Designing a helical minibinder against a bacterial double zinc ribbon domain-containing protein

The chemical problem at this site is that charged, polar and greasy groups sit side by side. The target, a bacterial double zinc ribbon domain-containing protein, presents many arginines mixed with threonines and exposed leucines. A binder has to cover that surface while compensating for the water it strips from the polar groups.

Target sequence: MKLISNFGRNCMDLIFPPVCGVCGVKLAVGSDDKMCSGCMAEIRFLRHPLCPVCGVEQIGQEGRGHLCGECLRLPPPYDVARSLVRYETAVRQLVHKLKYGGDTFVIGALADIIGGCDLSLFADCQWIVPVPLHLERLRARGLNQAATLARLFFSGREQAIRPDGLVRVRRTVAQTELRGIDRRKNLRNAFHPGSGFDLEKSIICLVDDVFTTGTTVSECSRVLKKHGAGAVKVLTLARAGIAR

The starting binder has 68 residues in three helices: SWIMEKAMRAYYLFDEGLYTGDPKYLEELEEVYEEVMEAYKENPTDENQALFFGVQEWVIKLEEFLEQ

In silico complex, binder last:
């Protein structure tokens, strides 16, 4: 059995060679690698010091973060947010491919990135809730990349994942006249908890692919807390706009 | 289809705006937003509604991102 399995894998690699999940170049036959060295070298992990609330990288102090100016000015409704990597070249390509379903090699590359990260901050979360897509029904497969990432972040805890834990609420047209700050108010009331989901005093991990300004995850967190969640911790794969 | 074309273009503009920080992508994304808004006003189907709110969210996110 083991000998046939090793022979079979090596033969399949010669016919269907493994490829880098980012750029598609062929990898060595029999390799367990999911990314070529060039693409792996492009991955920039967020490092401490981080803002203890929103998780933005901070310059200077070793080992200890402080509240960033934005969190001091406008405290978010979530309790903590963390992103694993910067939203840059290779990660951006993986996120793009994930939106179109993500093949085995894309999923493998993401798993390798995630496997290098300490997610113990989220170990006490009872429910794992992906941010719902606004365009899900327009996509051919109906995939939610946040749900896919949740399964990768919490391998072995799939029963805690609630893909319908938040839903988008249908709304009407008044907002079609709005721009700028009025347009931002329309994100309010965009979300509602799903049915059959007991939030009371629970610790929720809210999952999304890319943290930009945190507005979407803040609105989701506000809704979850309004409906009884005891704490909301935000986990995203990537963060855009990291200081360079 | 027209809906999928606009969704794909809107996402492209949103993503390039995040990556580059160049405000021209927000300007172009706002043009798509106006197009999908007018389509939704003229024909308020479920598909046009989903497209409008999806593009609106991308405009909000990119606008806020560029203001940082």
């Amino acid at each position: 059995m083991k000998l046939i399995s090793n022979f079979g894998r090596n033969c399949m690699d010669l016919i269907f060679p493994p490829v880098c999940g980012v750029c598609g170049v062929k990898l060595a036959v029999g390799s367990d690698d999911k990314m070529c060295s060039g693409c792996m070298a492009e991955i920039r992990f967020l490092r401490h010091p981080l803002c203890p609330v929103c998780g933005v990288e901070q310059i200077g102090q070793e080992g200890r973060g402080h509240l960033c100016g934005e969190c001091l000015r406008l405290p978010p409704p979530y309790d903590v947010a963390r992103s694993l990597v910067r939203y840059e070249t290779a990660v951006r390509q993986l996120v793009h491919k994930l939106k179109y379903g993500g093949d085995t090699f894309v999923i493998g590359a993401l798993a390798d990135i995630i496997g290098g990260c300490d997610l113990s901050l989220f170990a006490d979360c009872q429910w794992i809730v992906p941010v719902p897509l606004h365009l899900e029904r327009l996509r051919a497969r109906g995939l939610n990349q946040a749900a896919t990432l949740a399964r990768l972040f919490f391998s072995g805890r799939e029963q805690a994942i609630r893909p319908d834990g938040l839903v988008r609420v249908r709304r009407t047209v008044a907002q079609t006249e709005l721009r700028g700050i009025d347009r931002r108010k329309n994100l309010r009331n965009a979300f509602h908890p799903g049915s059959g989901f007991d939030l009371e005093k629970s610790i929720i991990c809210l999952v999304d692919d890319v943290f930009t300004t945190g507005t979407t995850v803040s609105e989701c967190s506000r809704v979850l807390k309004k409906h009884g969640a005891g704490a909301v911790k935000v986990l995203t794969l990537a963060r855009a706009g990291i200081a360079r | 289809s027209w809906i999928m074309e606009k969704a794909m273009r809107a996402y492209y503009l949103f993503d390039e705006g995040l990556y580059t920080g160049d405000p021209k992508y927000l300007e172009e994304l706002e043009e798509v937003y106006e197009e999908v808004m007018e389509a939704y006003k003229e024909n308020p189907t479920d598909e046009n509604q989903a497209l409008f709110f999806g593009v609106q969210e991308w405009v909000i996110k990119l606008e806020e991102f560029l203001e940082q």

All structures here are computed, and each verdict comes from a prediction about the interface, with no affinity measured. Mutations are always in the binder, and each design is built on the best design so far.

Lys61→Glu, in helix 3, is predicted to improve binding. The lysine only grazes the target's Asp208, Thr212, Thr213 and Thr216, whereas the glutamate hydrogen-bonds to Thr216, a partner that the binder's Glu57 gives up. A carboxylate probably suits this cluster of hydroxyls, and removing a positive charge may also help against an arginine-rich site. Glu61 is carried forward.

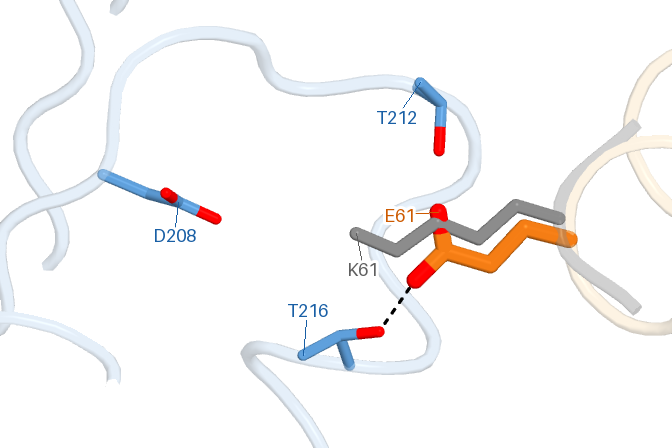
Lys61→Glu beside target Asp208, Thr212 and Thr216, with the old side chain in gray, the new one in orange and target residues in blue. The close-ups each come from a single predicted structure, whose polar contacts are dashed; only those that persist from model to model count as bonds in the text.

Glu47→Lys with Gln49→Leu, both in helix 3, leaves predicted binding about the same. Residue 47 rests against target Leu138 with either charge, which suggests that the contact uses its carbon chain. Leu49 trades a hydrogen bond to the backbone of target Arg171 for packing against Thr172. Neither mutation is kept.

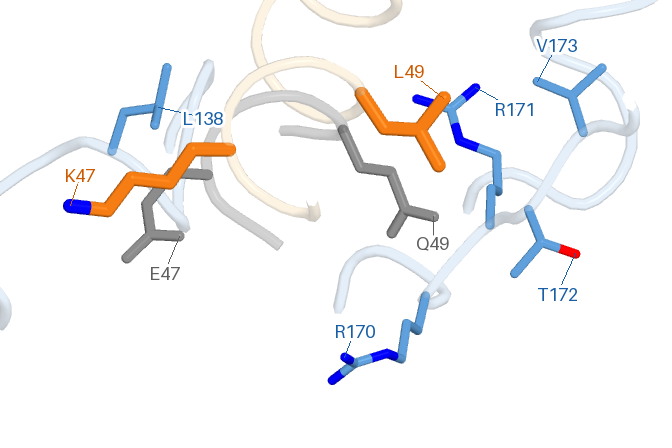
Glu47→Lys and Gln49→Leu near target Leu138, Arg171 and Thr172.

Trp58→Tyr, also in helix 3, makes no real difference to predicted binding. Tryptophan lies against the target's His134 and Leu135. The smaller ring keeps only His134, while the binder's Glu57 gains a hydrogen bond to that histidine. The loss and gain may cancel, and Trp58 stays.

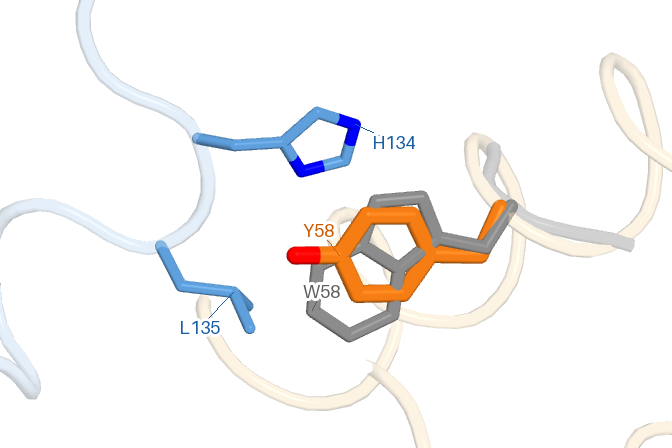
Trp58→Tyr with target His134 and Leu135.

The design with Tyr19→Ser, Glu34→Gln and Gln68→Glu is a poorer predicted binder. In helix 1, Tyr19 hydrogen-bonds to target Thr89 and leans on Arg92; serine touches and hydrogen-bonds to Arg92 but loses Thr89. In helix 2, neutral Gln34 gives up a salt bridge to target Arg179. At the binder's tail, residue 68 loses a backbone hydrogen bond to target Arg244. Any of these losses could be responsible, and the set is dropped.

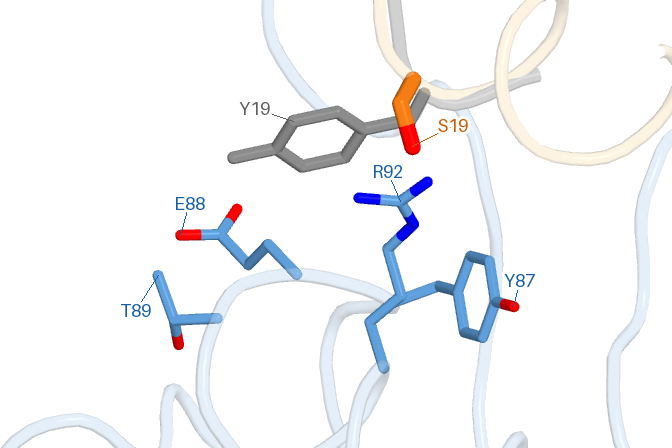
Tyr19→Ser near target Tyr87, Glu88, Thr89 and Arg92.

Together, Glu16→Lys, Glu34→Lys and Asp46→Ile are predicted to impair binding. Each helix loses an acid, breaking salt bridges to the target's Arg92, Arg179 and Arg170, respectively, and some packing on target Tyr87 and His134 goes too. A new bridge from binder Lys41 to target Glu177 apparently cannot compensate. Making the binder more positive opposite these arginines is a likely cause, and the acids stay.

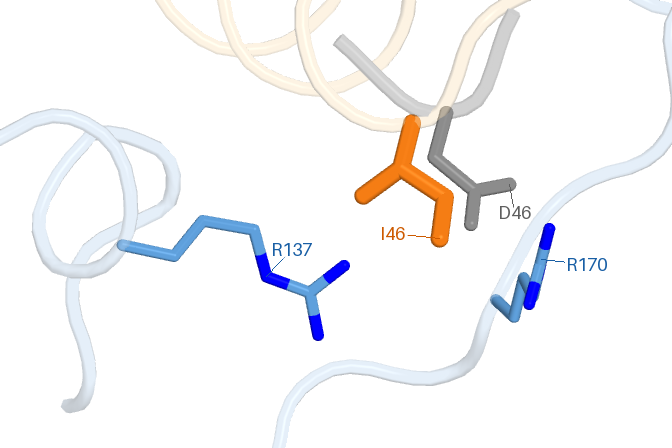
Asp46→Ile beside target Arg137 and Arg170.

With Tyr11→Met in helix 1, the design is expected to be a weaker binder. Tyrosine hydrogen-bonds to target His96 and lies against both His96 and Lys99. Methionine, with no ring or hydroxyl, holds on to Lys99 alone, and the binder's Asp15 loses its salt bridge to target Arg92. These lost contacts plausibly explain the result, and the mutation is set aside.

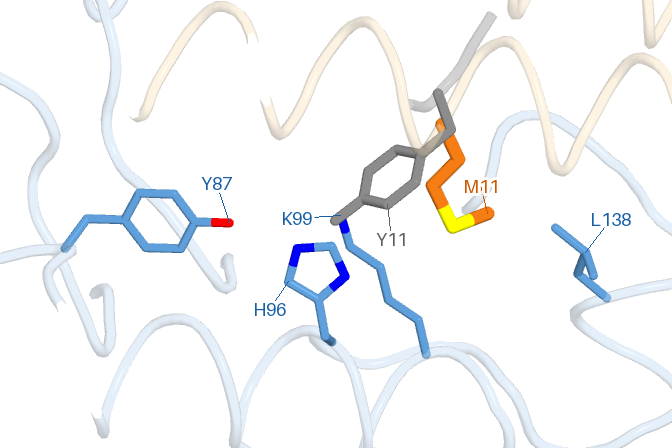
Tyr11→Met with target Tyr87, His96 and Lys99.

Combining Glu16→Asp, Glu57→Asp and Glu61→His gives a far poorer predicted binder. The contacts do little to explain so large a drop. Asp16 still pairs with target Arg92, Asp57 still pairs with Arg168, and His61 still hydrogen-bonds to Thr216. In helix 3, the shorter Asp57 gains a hydrogen bond to target His134 but loses Leu187, and binder Trp58 slips off His134. Reduced reach or the missing charge at 61 could matter. None of the three is kept.

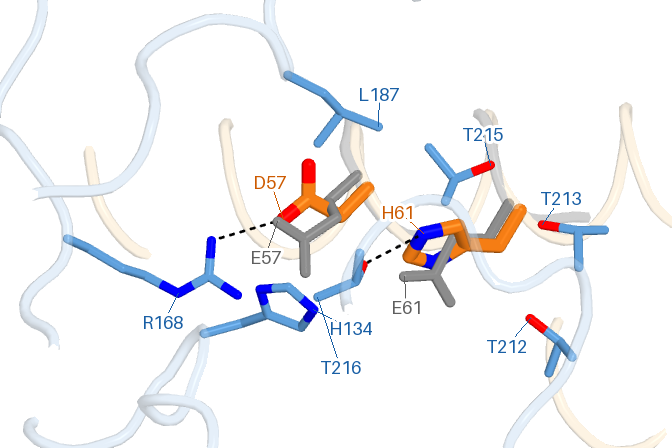
Glu57→Asp and Glu61→His among target His134, Arg168, Leu187 and Thr216.

Glu16→Leu, Tyr40→Leu and Phe65→Tyr are expected to make a weaker binder. Leu16 cannot form the salt bridge to target Arg92, while residue 40 in helix 2 has only glancing contacts before and after. Near the end of helix 3, Tyr65 leaves the target's Thr212 and Thr213 but adds Ile242, Ala243 and a hydrogen bond to the Gly241 backbone. The lost bridge is a reasonable suspect, though it is not isolated, and the design is discarded.

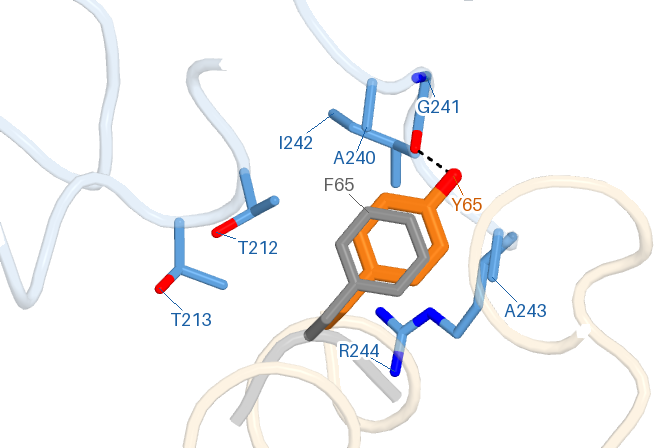
Phe65→Tyr near target Thr212, Thr213 and the stretch from Ala240 to Arg244.

A design carrying Glu30→Ala, Glu47→Val and Phe53→Tyr is a poorer predicted binder. Alanine removes a salt bridge from helix 2 to target Arg183. Val47 preserves the contact with target Leu138, and Tyr53 in helix 3 stays on target Arg171 while exchanging Thr176 for Asn186. The cost may lie in the lost charge pair or in accommodating the new hydroxyl. The best design so far is unchanged.

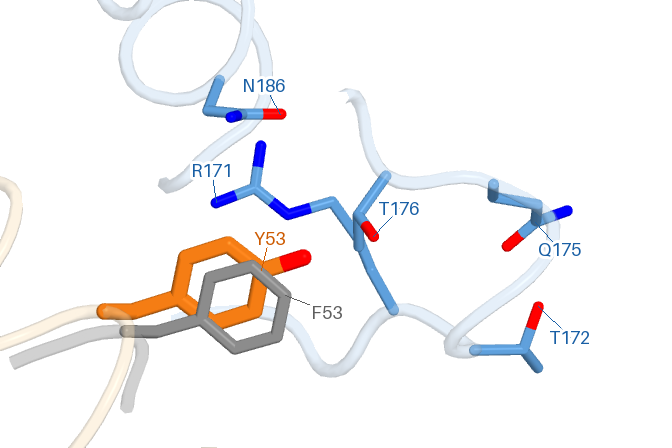
Phe53→Tyr with target Arg171, Thr176 and Asn186.

Leu51→Met, Glu61→Thr and Phe65→Ala, all in helix 3, are predicted to impair binding. Met51 meets target Leu138 more loosely than leucine does, and Thr61 touches target Thr212 without the hydrogen bond to Thr216. Where phenylalanine spans the target's Thr212, Thr213, Ala240 and Gly241, alanine meets just Ile242. Binder Glu57 and Trp58 also lose their packing against target His134. The interface seems to thin in several places, and the mutations are dropped.

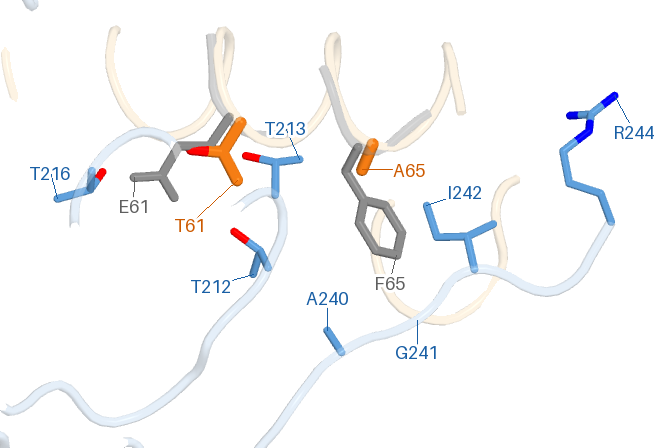
Glu61→Thr and Phe65→Ala near target Thr212, Thr216, Ala240 and Ile242.

With Tyr19→Leu, Tyr40→Lys and Phe65→His, the design is expected to be a much weaker binder. Leu19 stays against target Arg92 but cannot hydrogen-bond to Thr89, and Lys40 merely skims the target. His65, smaller and more polar than phenylalanine, retains only target Ala240. Positions 19 and 65 both feature in earlier losses, which points toward them without separating their effects. The set is not kept.

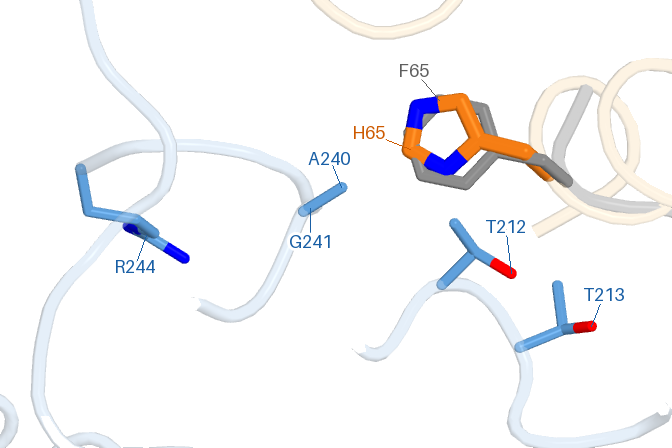
Phe65→His beside target Thr212, Thr213, Ala240 and Gly241.

Met8→Asp, Tyr11→Met and Trp58→Met together give a better predicted binder. In helix 1, Met8 has no stable partner, whereas aspartate hydrogen-bonds to target Tyr100. Residue 11 moves from the target's His96 and Lys99 to Leu135, which Met58 only brushes, and binder Phe53 picks up target His134. Since Tyr11→Met alone is unfavorable, either its companions outweigh it or they change its role, perhaps because removing tryptophan frees room at Leu135. All three enter the best design so far.

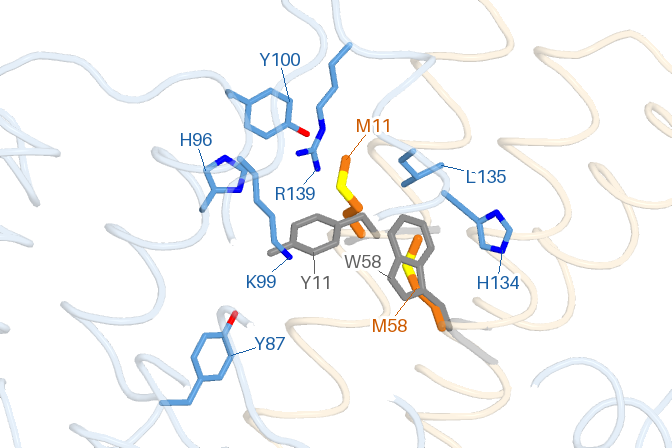
Tyr11→Met and Trp58→Met among target His96, Lys99, Tyr100, His134 and Leu135.

Asp46→Glu, early in helix 3, leaves predicted binding essentially level. The longer acid keeps the salt bridge to target Arg170 and also reaches Arg137. An extra charge pair need not be a net gain, possibly because it costs hydration and side-chain freedom. Asp46 remains.

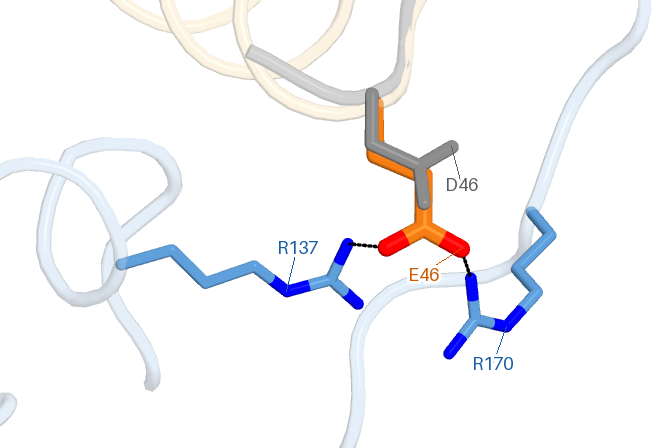
Asp46→Glu with target Arg137 and Arg170.

At the same position, Asp46→Trp is predicted to impair binding. The indole lies against the target's Arg137 and Leu138, but the Arg170 salt bridge is gone. Even with a new bridge from binder Asp8 to target Arg139, the exchange does not pay, which suggests that charge serves position 46 better than bulk. Tryptophan is rejected.

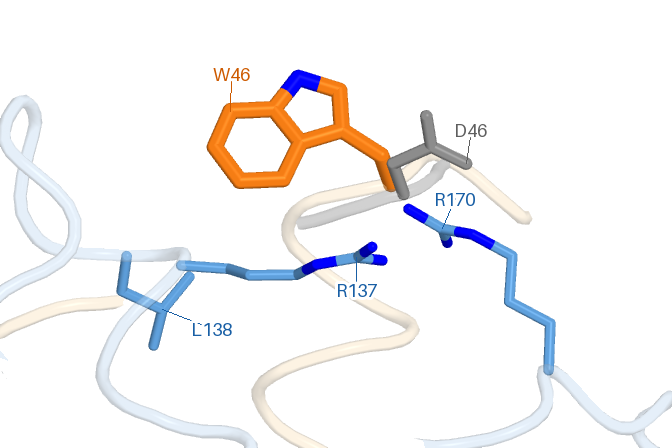
Asp46→Trp near target Arg137, Leu138 and Arg170.

Tyr33→Glu with Tyr40→Ala, both in helix 2, is expected to make a stronger binder. Residue 33 swaps a hydrogen bond to the backbone of target Leu178 for a salt bridge to Arg183. Tyr40, which by now rests on target Val173 and Thr176, shrinks to a methyl that hardly reaches Val173. Binder Gln49 shifts its hydrogen bond from the backbone of target Arg171 to that of Val173 and settles against Thr172. Binder Asp8 gains a bridge to target Arg139, while Glu30 and Glu34 lose theirs to Arg183 and Arg179. Removing two large rings may let the binder seat better, but neither mutation can be credited alone. Both are carried forward.

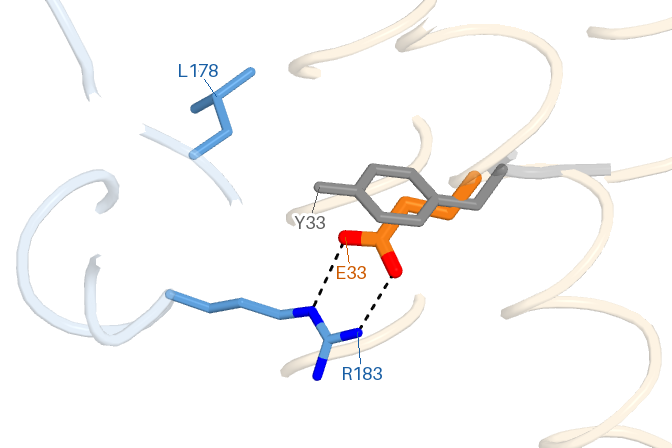
Tyr33→Glu beside target Leu178 and Arg183.

On this new background, Asp46→Glu gives about the same predicted binding. Either acid pairs with target Arg170, this time without a bridge to Arg137, so length seems to matter little. Aspartate is retained.

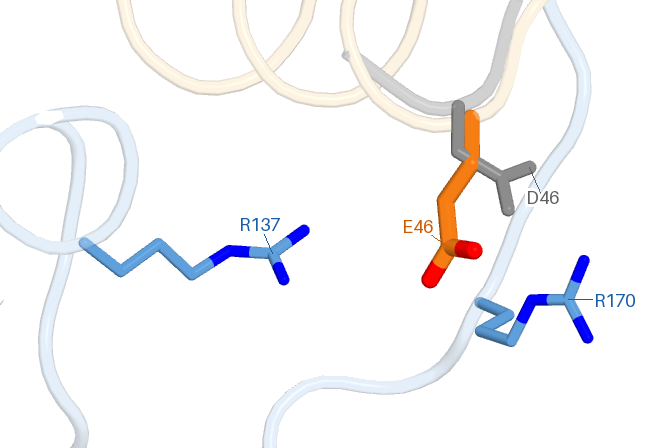
Asp46→Glu next to target Arg137 and Arg170.

Ala7→Val paired with Asp46→Glu has no appreciable effect on predicted binding. In helix 1, alanine just grazes target Leu135, while valine fits against both Leu135 and Leu138. Binder Met4 gains contact with target Arg139, and Glu46 keeps the Arg170 bridge. Since Glu46 alone is neutral, the added packing appears to bring little, and neither mutation is adopted.

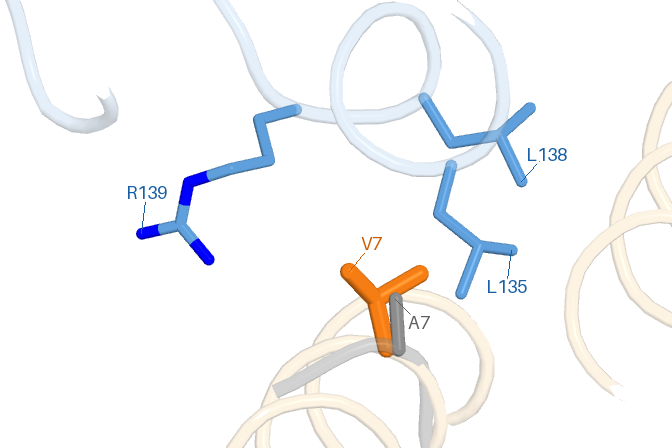
Ala7→Val with target Leu135, Leu138 and Arg139.

The best design overall carries Met8→Asp, Tyr11→Met, Tyr33→Glu, Tyr40→Ala, Trp58→Met and Lys61→Glu. It is a far better predicted binder than the start, and its interface is modelled with confidence.

Final sequence: SWIMEKADRAMYLFDEGLYTGDPKYLEELEEVEEEVMEAAKENPTDENQALFFGVQEMVIELEEFLEQ

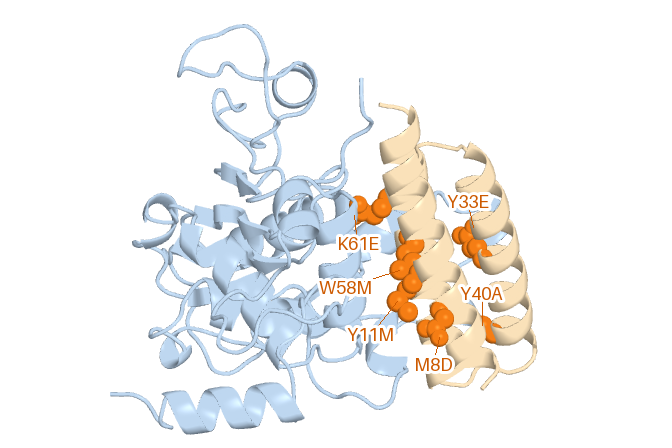
The final complex, with the target in pale blue, the binder in pale orange and the side chains that differ from the start as orange spheres.

For this target, the predictions favor a binder that lays acids opposite the arginines. Binder Asp8 meets target Arg139, Asp15 and Glu16 meet Arg92, Glu33 meets Arg183, Asp46 meets Arg170, Glu57 meets Arg168, and Glu64 meets Arg184. The cleanest evidence, from single mutations, supports an acid of either length at 46 and a glutamate at 61, which joins Glu64 in hydrogen-bonding to the target's threonine cluster.

Helix 3 carries most of the modelled packing, through Leu51, Phe52, Phe53, Val55, Val59, Ile60 and Phe65. The predictions favor keeping phenylalanine at 65 and tyrosine at 19, although both are changed only in combinations. They also favor methionines at 11 and 58 against target Leu135 when Asp8 accompanies them, and a small residue at 40 alongside Glu33.

They disfavor replacing arginine-facing acids with positive or hydrophobic residues, introducing Met11 alone, and shortening the acids at 16 and 57 while putting histidine at 61. Extra contacts at binder positions 7 and 46 bring no predicted gain, so a busier interface is not in itself a reason to keep a mutation.